A histidine on a short stretch of helix sits at the center of our site, on an HMA domain-containing protein from Roseateles. Facing it is an antibody Fv.

Here is the target: MNSYDFKLPDMSCGHCVASITAAMAELDAQAALDFKRDTRELQVKTELPREAVAAALSEAGYPPAP

And here is the starting design: VH: EVTLKESGPALVKPTQTLTLTCTFSGFDFSTSAGLIGWIRQPPGKALEWLANILPNDGKYYNPSLKNRLTISKDTSKNQVVLTMTNMDPVDTATYYCARVDSSDRTVWGQGTMVTVSS VL: DIQMTQSPSSLSASVGDRVTITCLASEDIDDDLAWYQQKPGKAPKLLIYAADNLESGVPSRFSGSGSGTDYTLTISSLQPEDFATYYCQQARTLLLTFGGGTKVEIK

The structures and outcomes are all computed, so take every effect on binding as a prediction. H: and L: mark the antibody's heavy and light chains, target residues have no prefix, and numbering is sequential along each chain.

Our histidine is H15, which meets both CDR3 loops. Around it, the heavy chain reaches D10, S12, S19 and the stretch from E59 to Y62, while the light chain faces G14, A18 and R37. Each step is compared with the best design so far, the working design.

We begin with H:D104R, and predicted engagement of the target wanes sharply. The original aspartate, in CDR-H3, hydrogen-bonds to H15. With arginine, the complex cannot be modeled reliably, so we can only infer that a long, positive side chain suits this spot poorly. We keep the aspartate.

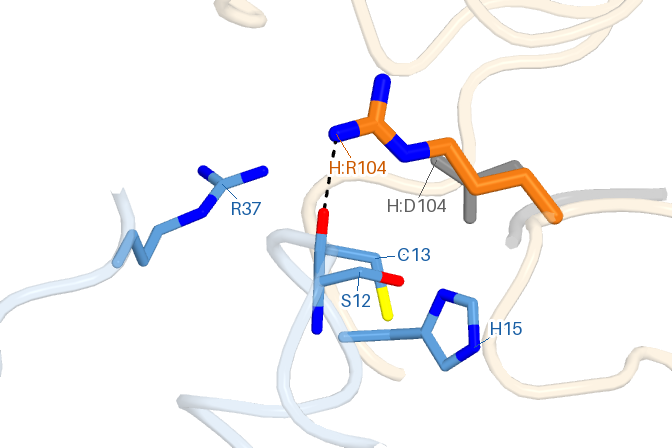
H:D104R is shown with target residues S12, C13, H15 and R37, with the old side chain gray, the new one orange and the target's residues blue. These views use one predicted model apiece and draw its polar contacts as dashes; the text goes by what most predictions agree on, which may be fewer bonds.

In terms of predicted binding, H:S103A is neither a gain nor a loss. Serine and alanine both just graze S12 from CDR-H3, which suggests that the hydroxyl contributes little. The serine stays.

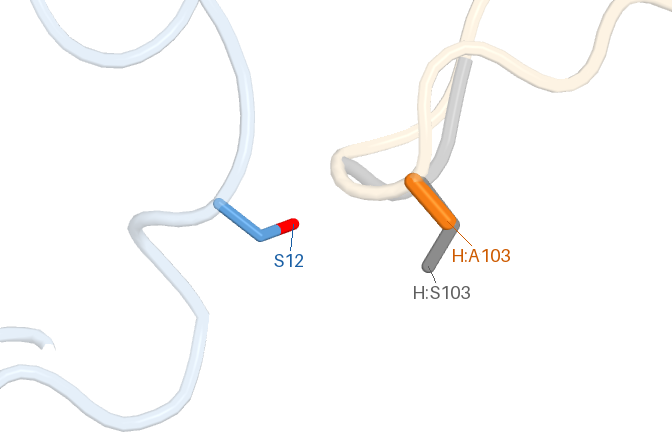
H:S103A is shown beside the target's S12.

As far as modeled binding goes, H:T31S/H:V100D is neutral. In CDR-H1, position 31 gives up a faint touch on G61. In CDR-H3, aspartate rests against H15 as valine did and adds a hydrogen bond. H:L35 also reaches H15, and H:S102 gains a backbone bond to C13, but H:D104 loses its bond to H15. These changes may cancel, and we take neither edit.

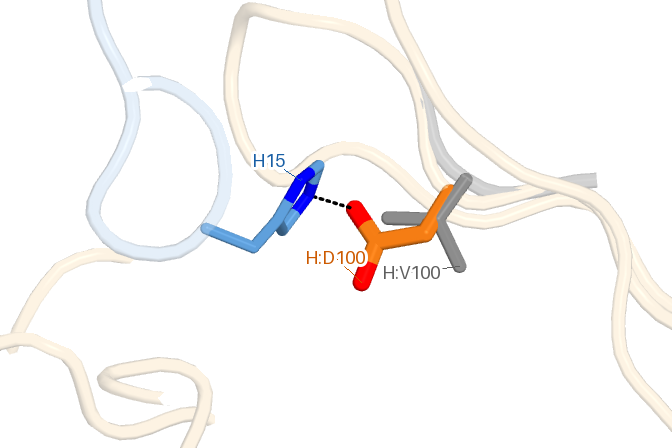
Here is H:V100D with the target's H15.

Should H:S102Y be made, recognition of the target is expected to deteriorate. This CDR-H3 serine lies against D10 and has a hydrogen bond with S12 involving the backbone. Tyrosine leaves the binding geometry uncertain, perhaps because its ring cannot fit so near the target's loop. We retain serine.

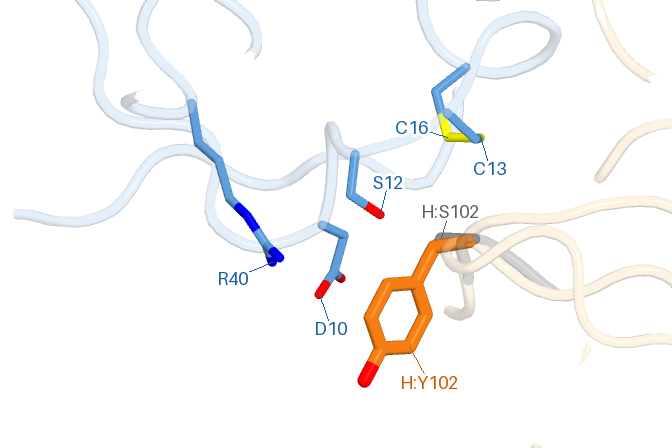
H:S102Y appears among target residues D10, S12, C13, C16 and R40.

With H:A33Y, computed engagement weakens. The CDR-H1 alanine nestles against Y62 and bonds to G61, backbone to backbone. The variant gives no dependable structure, but such a bond needs a close approach, which a bulky ring could prevent. Alanine stays.

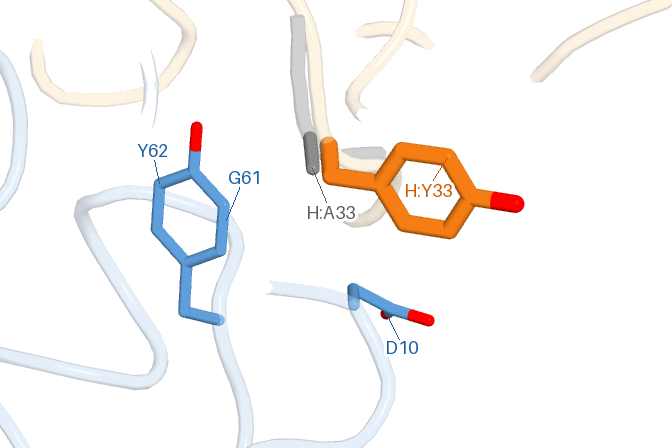
H:A33Y appears with the target's D10, G61 and Y62.

In terms of predicted binding, H:Y60R/L:D32G is a long way behind the working design. The CDR-H2 tyrosine only brushes A22, whereas the CDR-L1 aspartate forms a salt bridge with R37 and a hydrogen bond to the G14 backbone. Losing those bonds is a plausible cause, but the variant cannot be placed with confidence and the edits come together. We drop both.

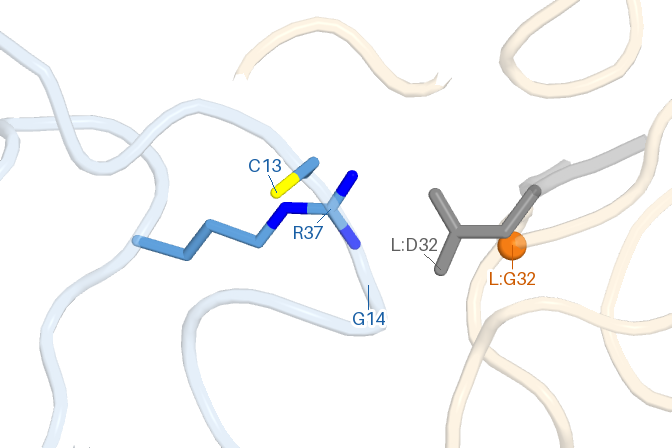
L:D32G is shown with target residues C13, G14 and R37.

As far as computed binding goes, L:R92K is neutral. The CDR-L3 arginine holds its positive charge close to the target's R37. Lysine skims G14, H15 and A18, but it is still positive, which may be why little changes. We leave the working design alone.

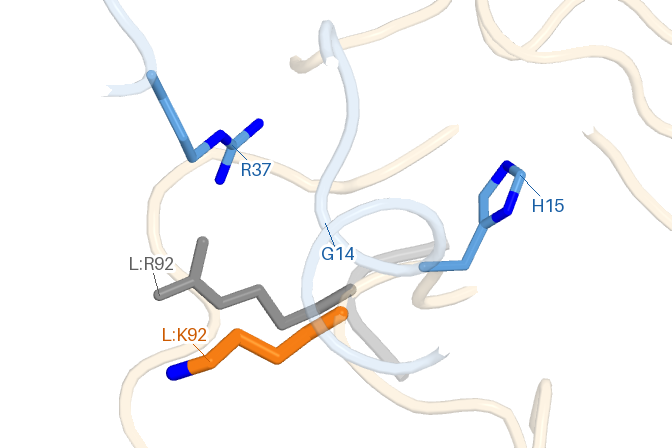
Here is L:R92K beside the target's G14, H15 and R37.

Should H:D104E/L:D32T be made, predicted recognition deteriorates severely. Glutamate lengthens the side chain that bonds to H15, and threonine removes the charge that pairs with R37. Either could upset a closely fitted polar contact, and there is no trustworthy structure to consult. Neither goes forward.

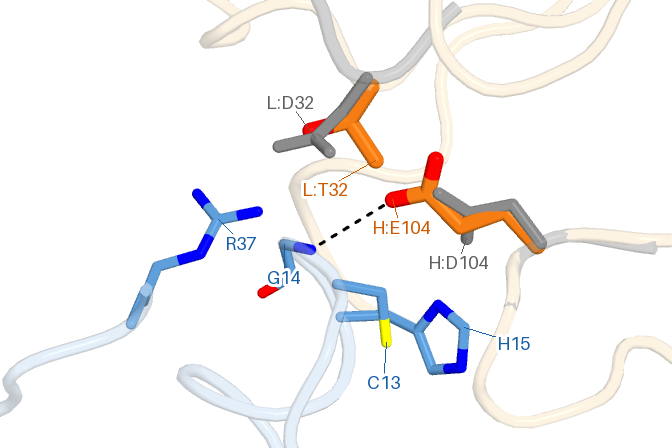
H:D104E/L:D32T is shown with target residues C13, G14, H15 and R37.

With L:R92N, modeled engagement intensifies. Asparagine makes only glancing contact with G14, H15, A18 and R37, but the like charge beside R37 is gone. Since lysine makes no difference here, relief of repulsion is a reasonable reading. This edit enters the working design.

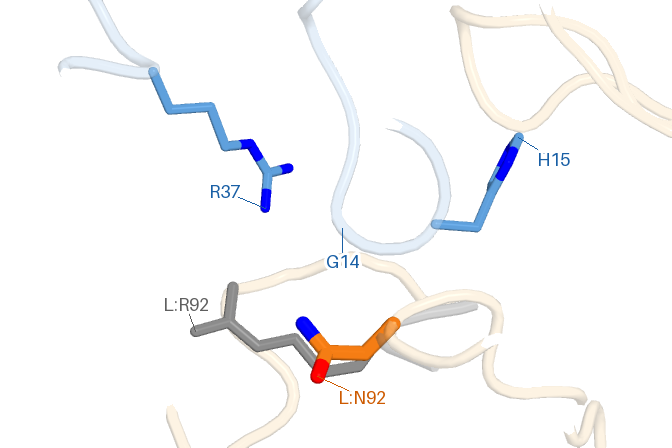
L:R92N appears beside the target's G14, H15 and R37.

In terms of expected binding, H:S32T is level with the working design. Either side chain leaves this CDR-H1 position just within reach of G61, and the extra methyl group apparently finds nothing to do. We keep serine.

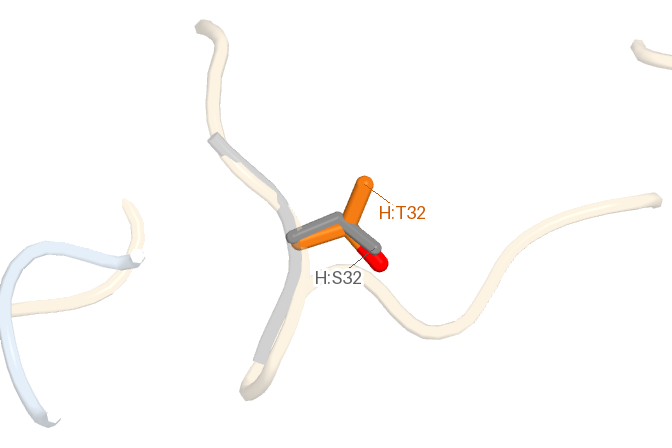
H:S32T is shown with no target residue near enough to draw.

As far as predicted binding goes, L:L96F is neutral. The CDR-L3 leucine has no lasting contact with the target. Phenylalanine reaches H15, but presumably too lightly to matter in this setting, and the working design is unchanged.

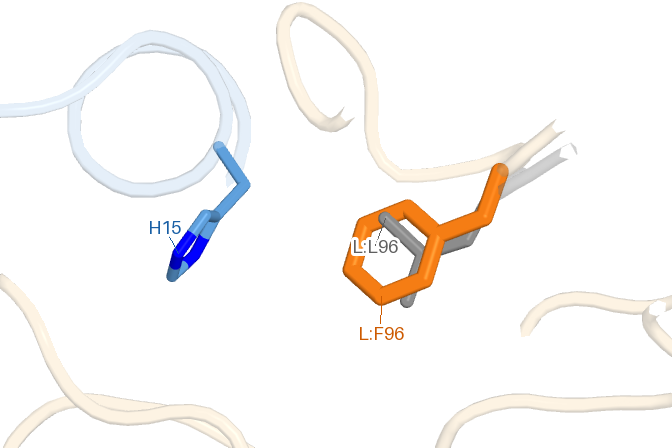
Here is L:L96F with the target's H15.

Should H:T31H/H:N56H be made, recognition is predicted to deteriorate. Position 31 loses its slight contact with G61. In CDR-H2, asparagine lies against E59 and A60, whereas histidine lies against A23 and A60. H:S102 also comes away from D10. The heavy chain may be seated less well, though we cannot say which edit is responsible. We discard both.

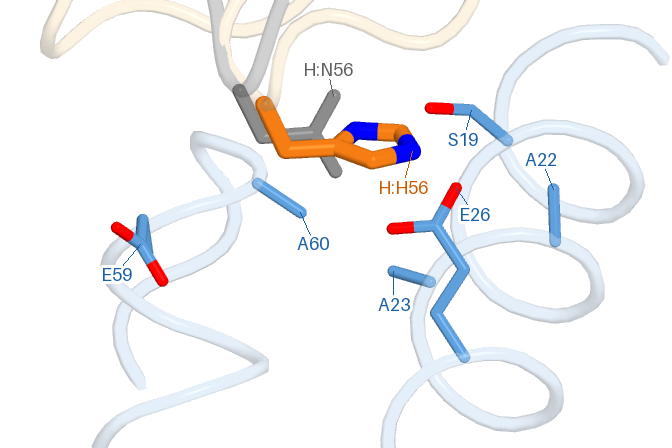
H:N56H appears among target residues S19, A22, A23, E26, E59 and A60.

With H:D101A/L:N92D, computed engagement falls steeply. Yet position 101 in CDR-H3 keeps its backbone hydrogen bond with H15, and position 92 grazes the same residues as before. The contacts do not explain this result. You might expect an acid near R37 to help, but this pair cannot tell us what it does alone. Both edits are set aside.

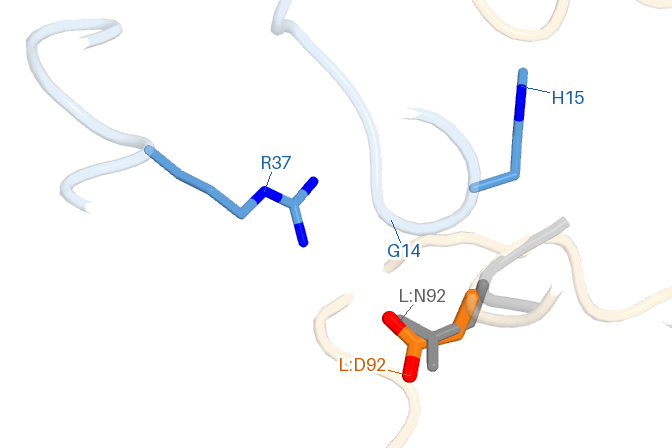
L:N92D is shown with the target's G14, H15 and R37.

In terms of modeled binding, H:D104N is neither a gain nor a loss. Asparagine is about the size of aspartate and preserves the hydrogen bond to H15, so the negative charge seems dispensable. The working design stays as it is.

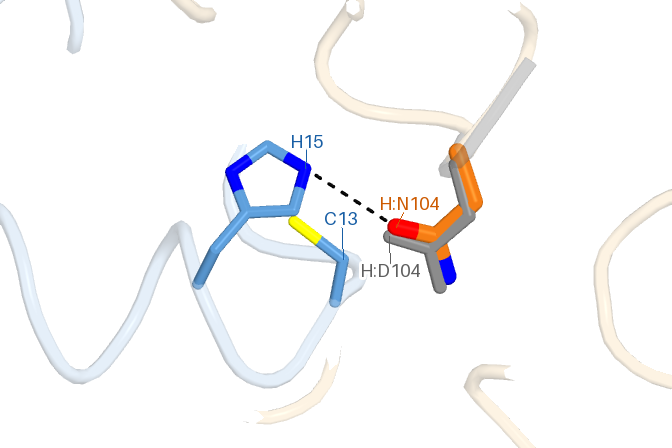
Here is H:D104N beside the target's C13 and H15.

As far as predicted binding goes, L:A91L is beneficial. This CDR-L3 position bonds to H15, backbone to backbone, both before and after. Leucine might fill space or steady the loop, but the contacts show no cause. We carry it forward alongside L:R92N.

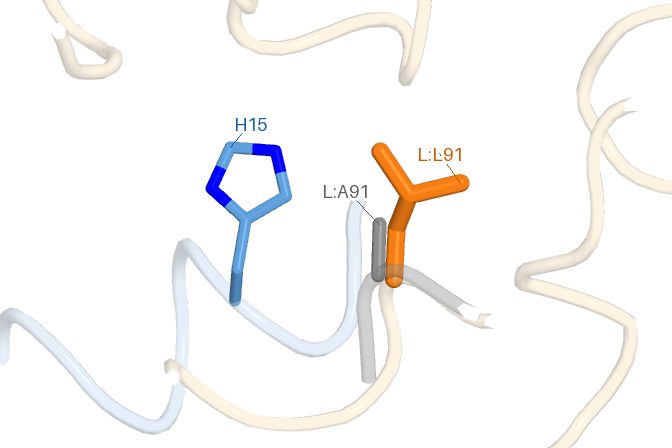
L:A91L appears with the target's H15.

Should H:L54D/H:D104M be made, recognition is expected to deteriorate greatly. In CDR-H2, leucine's snug contact with S19 dwindles to a graze. Methionine leans on C13 instead of bonding to H15, and H:D101 loses its backbone bond with H15 too. Meanwhile H:L35 meets H15, and H:N56 trades contact with E59 for a hydrogen bond to E26. Lost packing and lost bonds to the histidine could both contribute. We take neither edit.

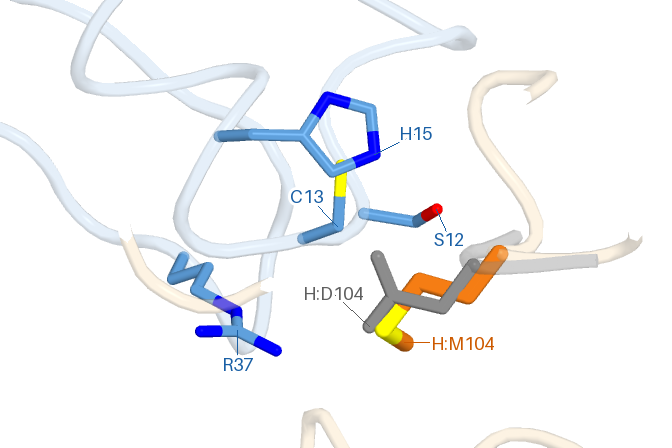
H:D104M is shown among target residues S12, C13, H15 and R37.

With H:D104N/L:L96F, predicted engagement intensifies. Asparagine maintains the hydrogen bond to H15, and phenylalanine presses against that residue where leucine made no steady contact. H:L35 closes in on H15 as well, while H:P55 leaves A60. Fuller enclosure of the histidine is a plausible explanation. Remember that each edit is neutral alone, before L:A91L is present, so the gain may depend on their pairing or on that leucine. We keep both.

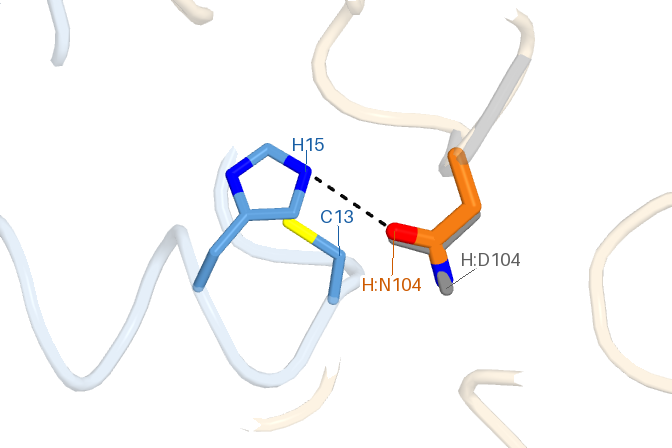
H:D104N appears with target residues C13 and H15.

In terms of computed binding, L:D32A is a large step backward. Alanine can make neither the salt bridge to R37 nor the side-chain hydrogen bond to G14, and no convincing complex emerges. This edit comes alone, so it points directly to the aspartate and fits the earlier losses involving glycine and threonine. The aspartate stays.

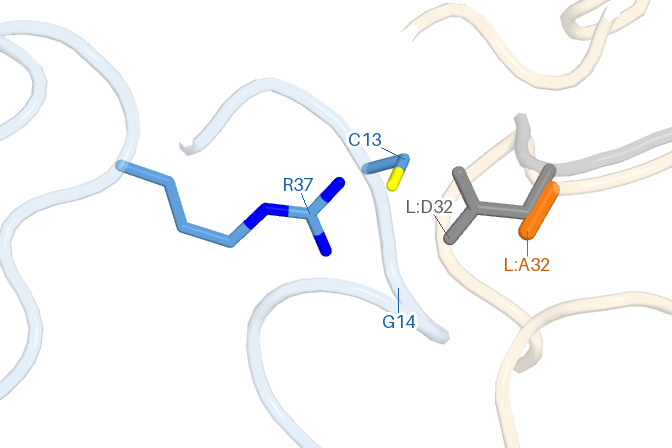
Here is L:D32A with the target's C13, G14 and R37.

The best design of the series therefore carries H:D104N/L:A91L/L:R92N/L:L96F. It is predicted to bind far better than the start, and its interface is modeled with confidence.

Here is its sequence: VH: EVTLKESGPALVKPTQTLTLTCTFSGFDFSTSAGLIGWIRQPPGKALEWLANILPNDGKYYNPSLKNRLTISKDTSKNQVVLTMTNMDPVDTATYYCARVDSSNRTVWGQGTMVTVSS VL: DIQMTQSPSSLSASVGDRVTITCLASEDIDDDLAWYQQKPGKAPKLLIYAADNLESGVPSRFSGSGSGTDYTLTISSLQPEDFATYYCQQLNTLLFTFGGGTKVEIK

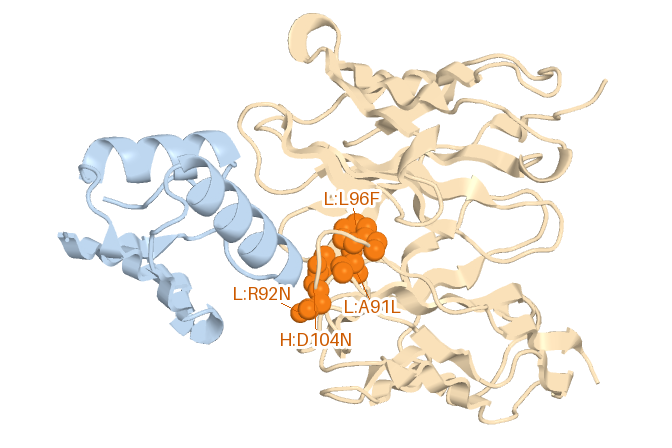
The whole final complex is shown with the target pale blue, the binder pale orange and the side chains that differ from the start as orange spheres.

So what does this target want? The predictions favor surrounding H15 with both packing and hydrogen bonds. H:L35, H:V100 and the aromatic L:F96 supply the packing, while H:D101, L:L91 and L:N92 take part in backbone hydrogen bonds. Leucine is preferred to alanine at L:91, and H:104 suits a short polar side chain, with asparagine in the best combination.

At R37, they favor aspartate at L:32, which also holds the G14 backbone, and a neutral amide at L:92. L:D30 forms a salt bridge there too, though no edit tests it. Around the rim, the best design keeps small residues at H:33 and H:102, H:L54 against S19, H:N56 against E59 and A60, and L:L94 against A18.

And the predictions advise against removing the L:32 aspartate, putting arginine at H:104, leaving a positive charge at L:92, or crowding H:33 or H:102 with a bulky aromatic ring.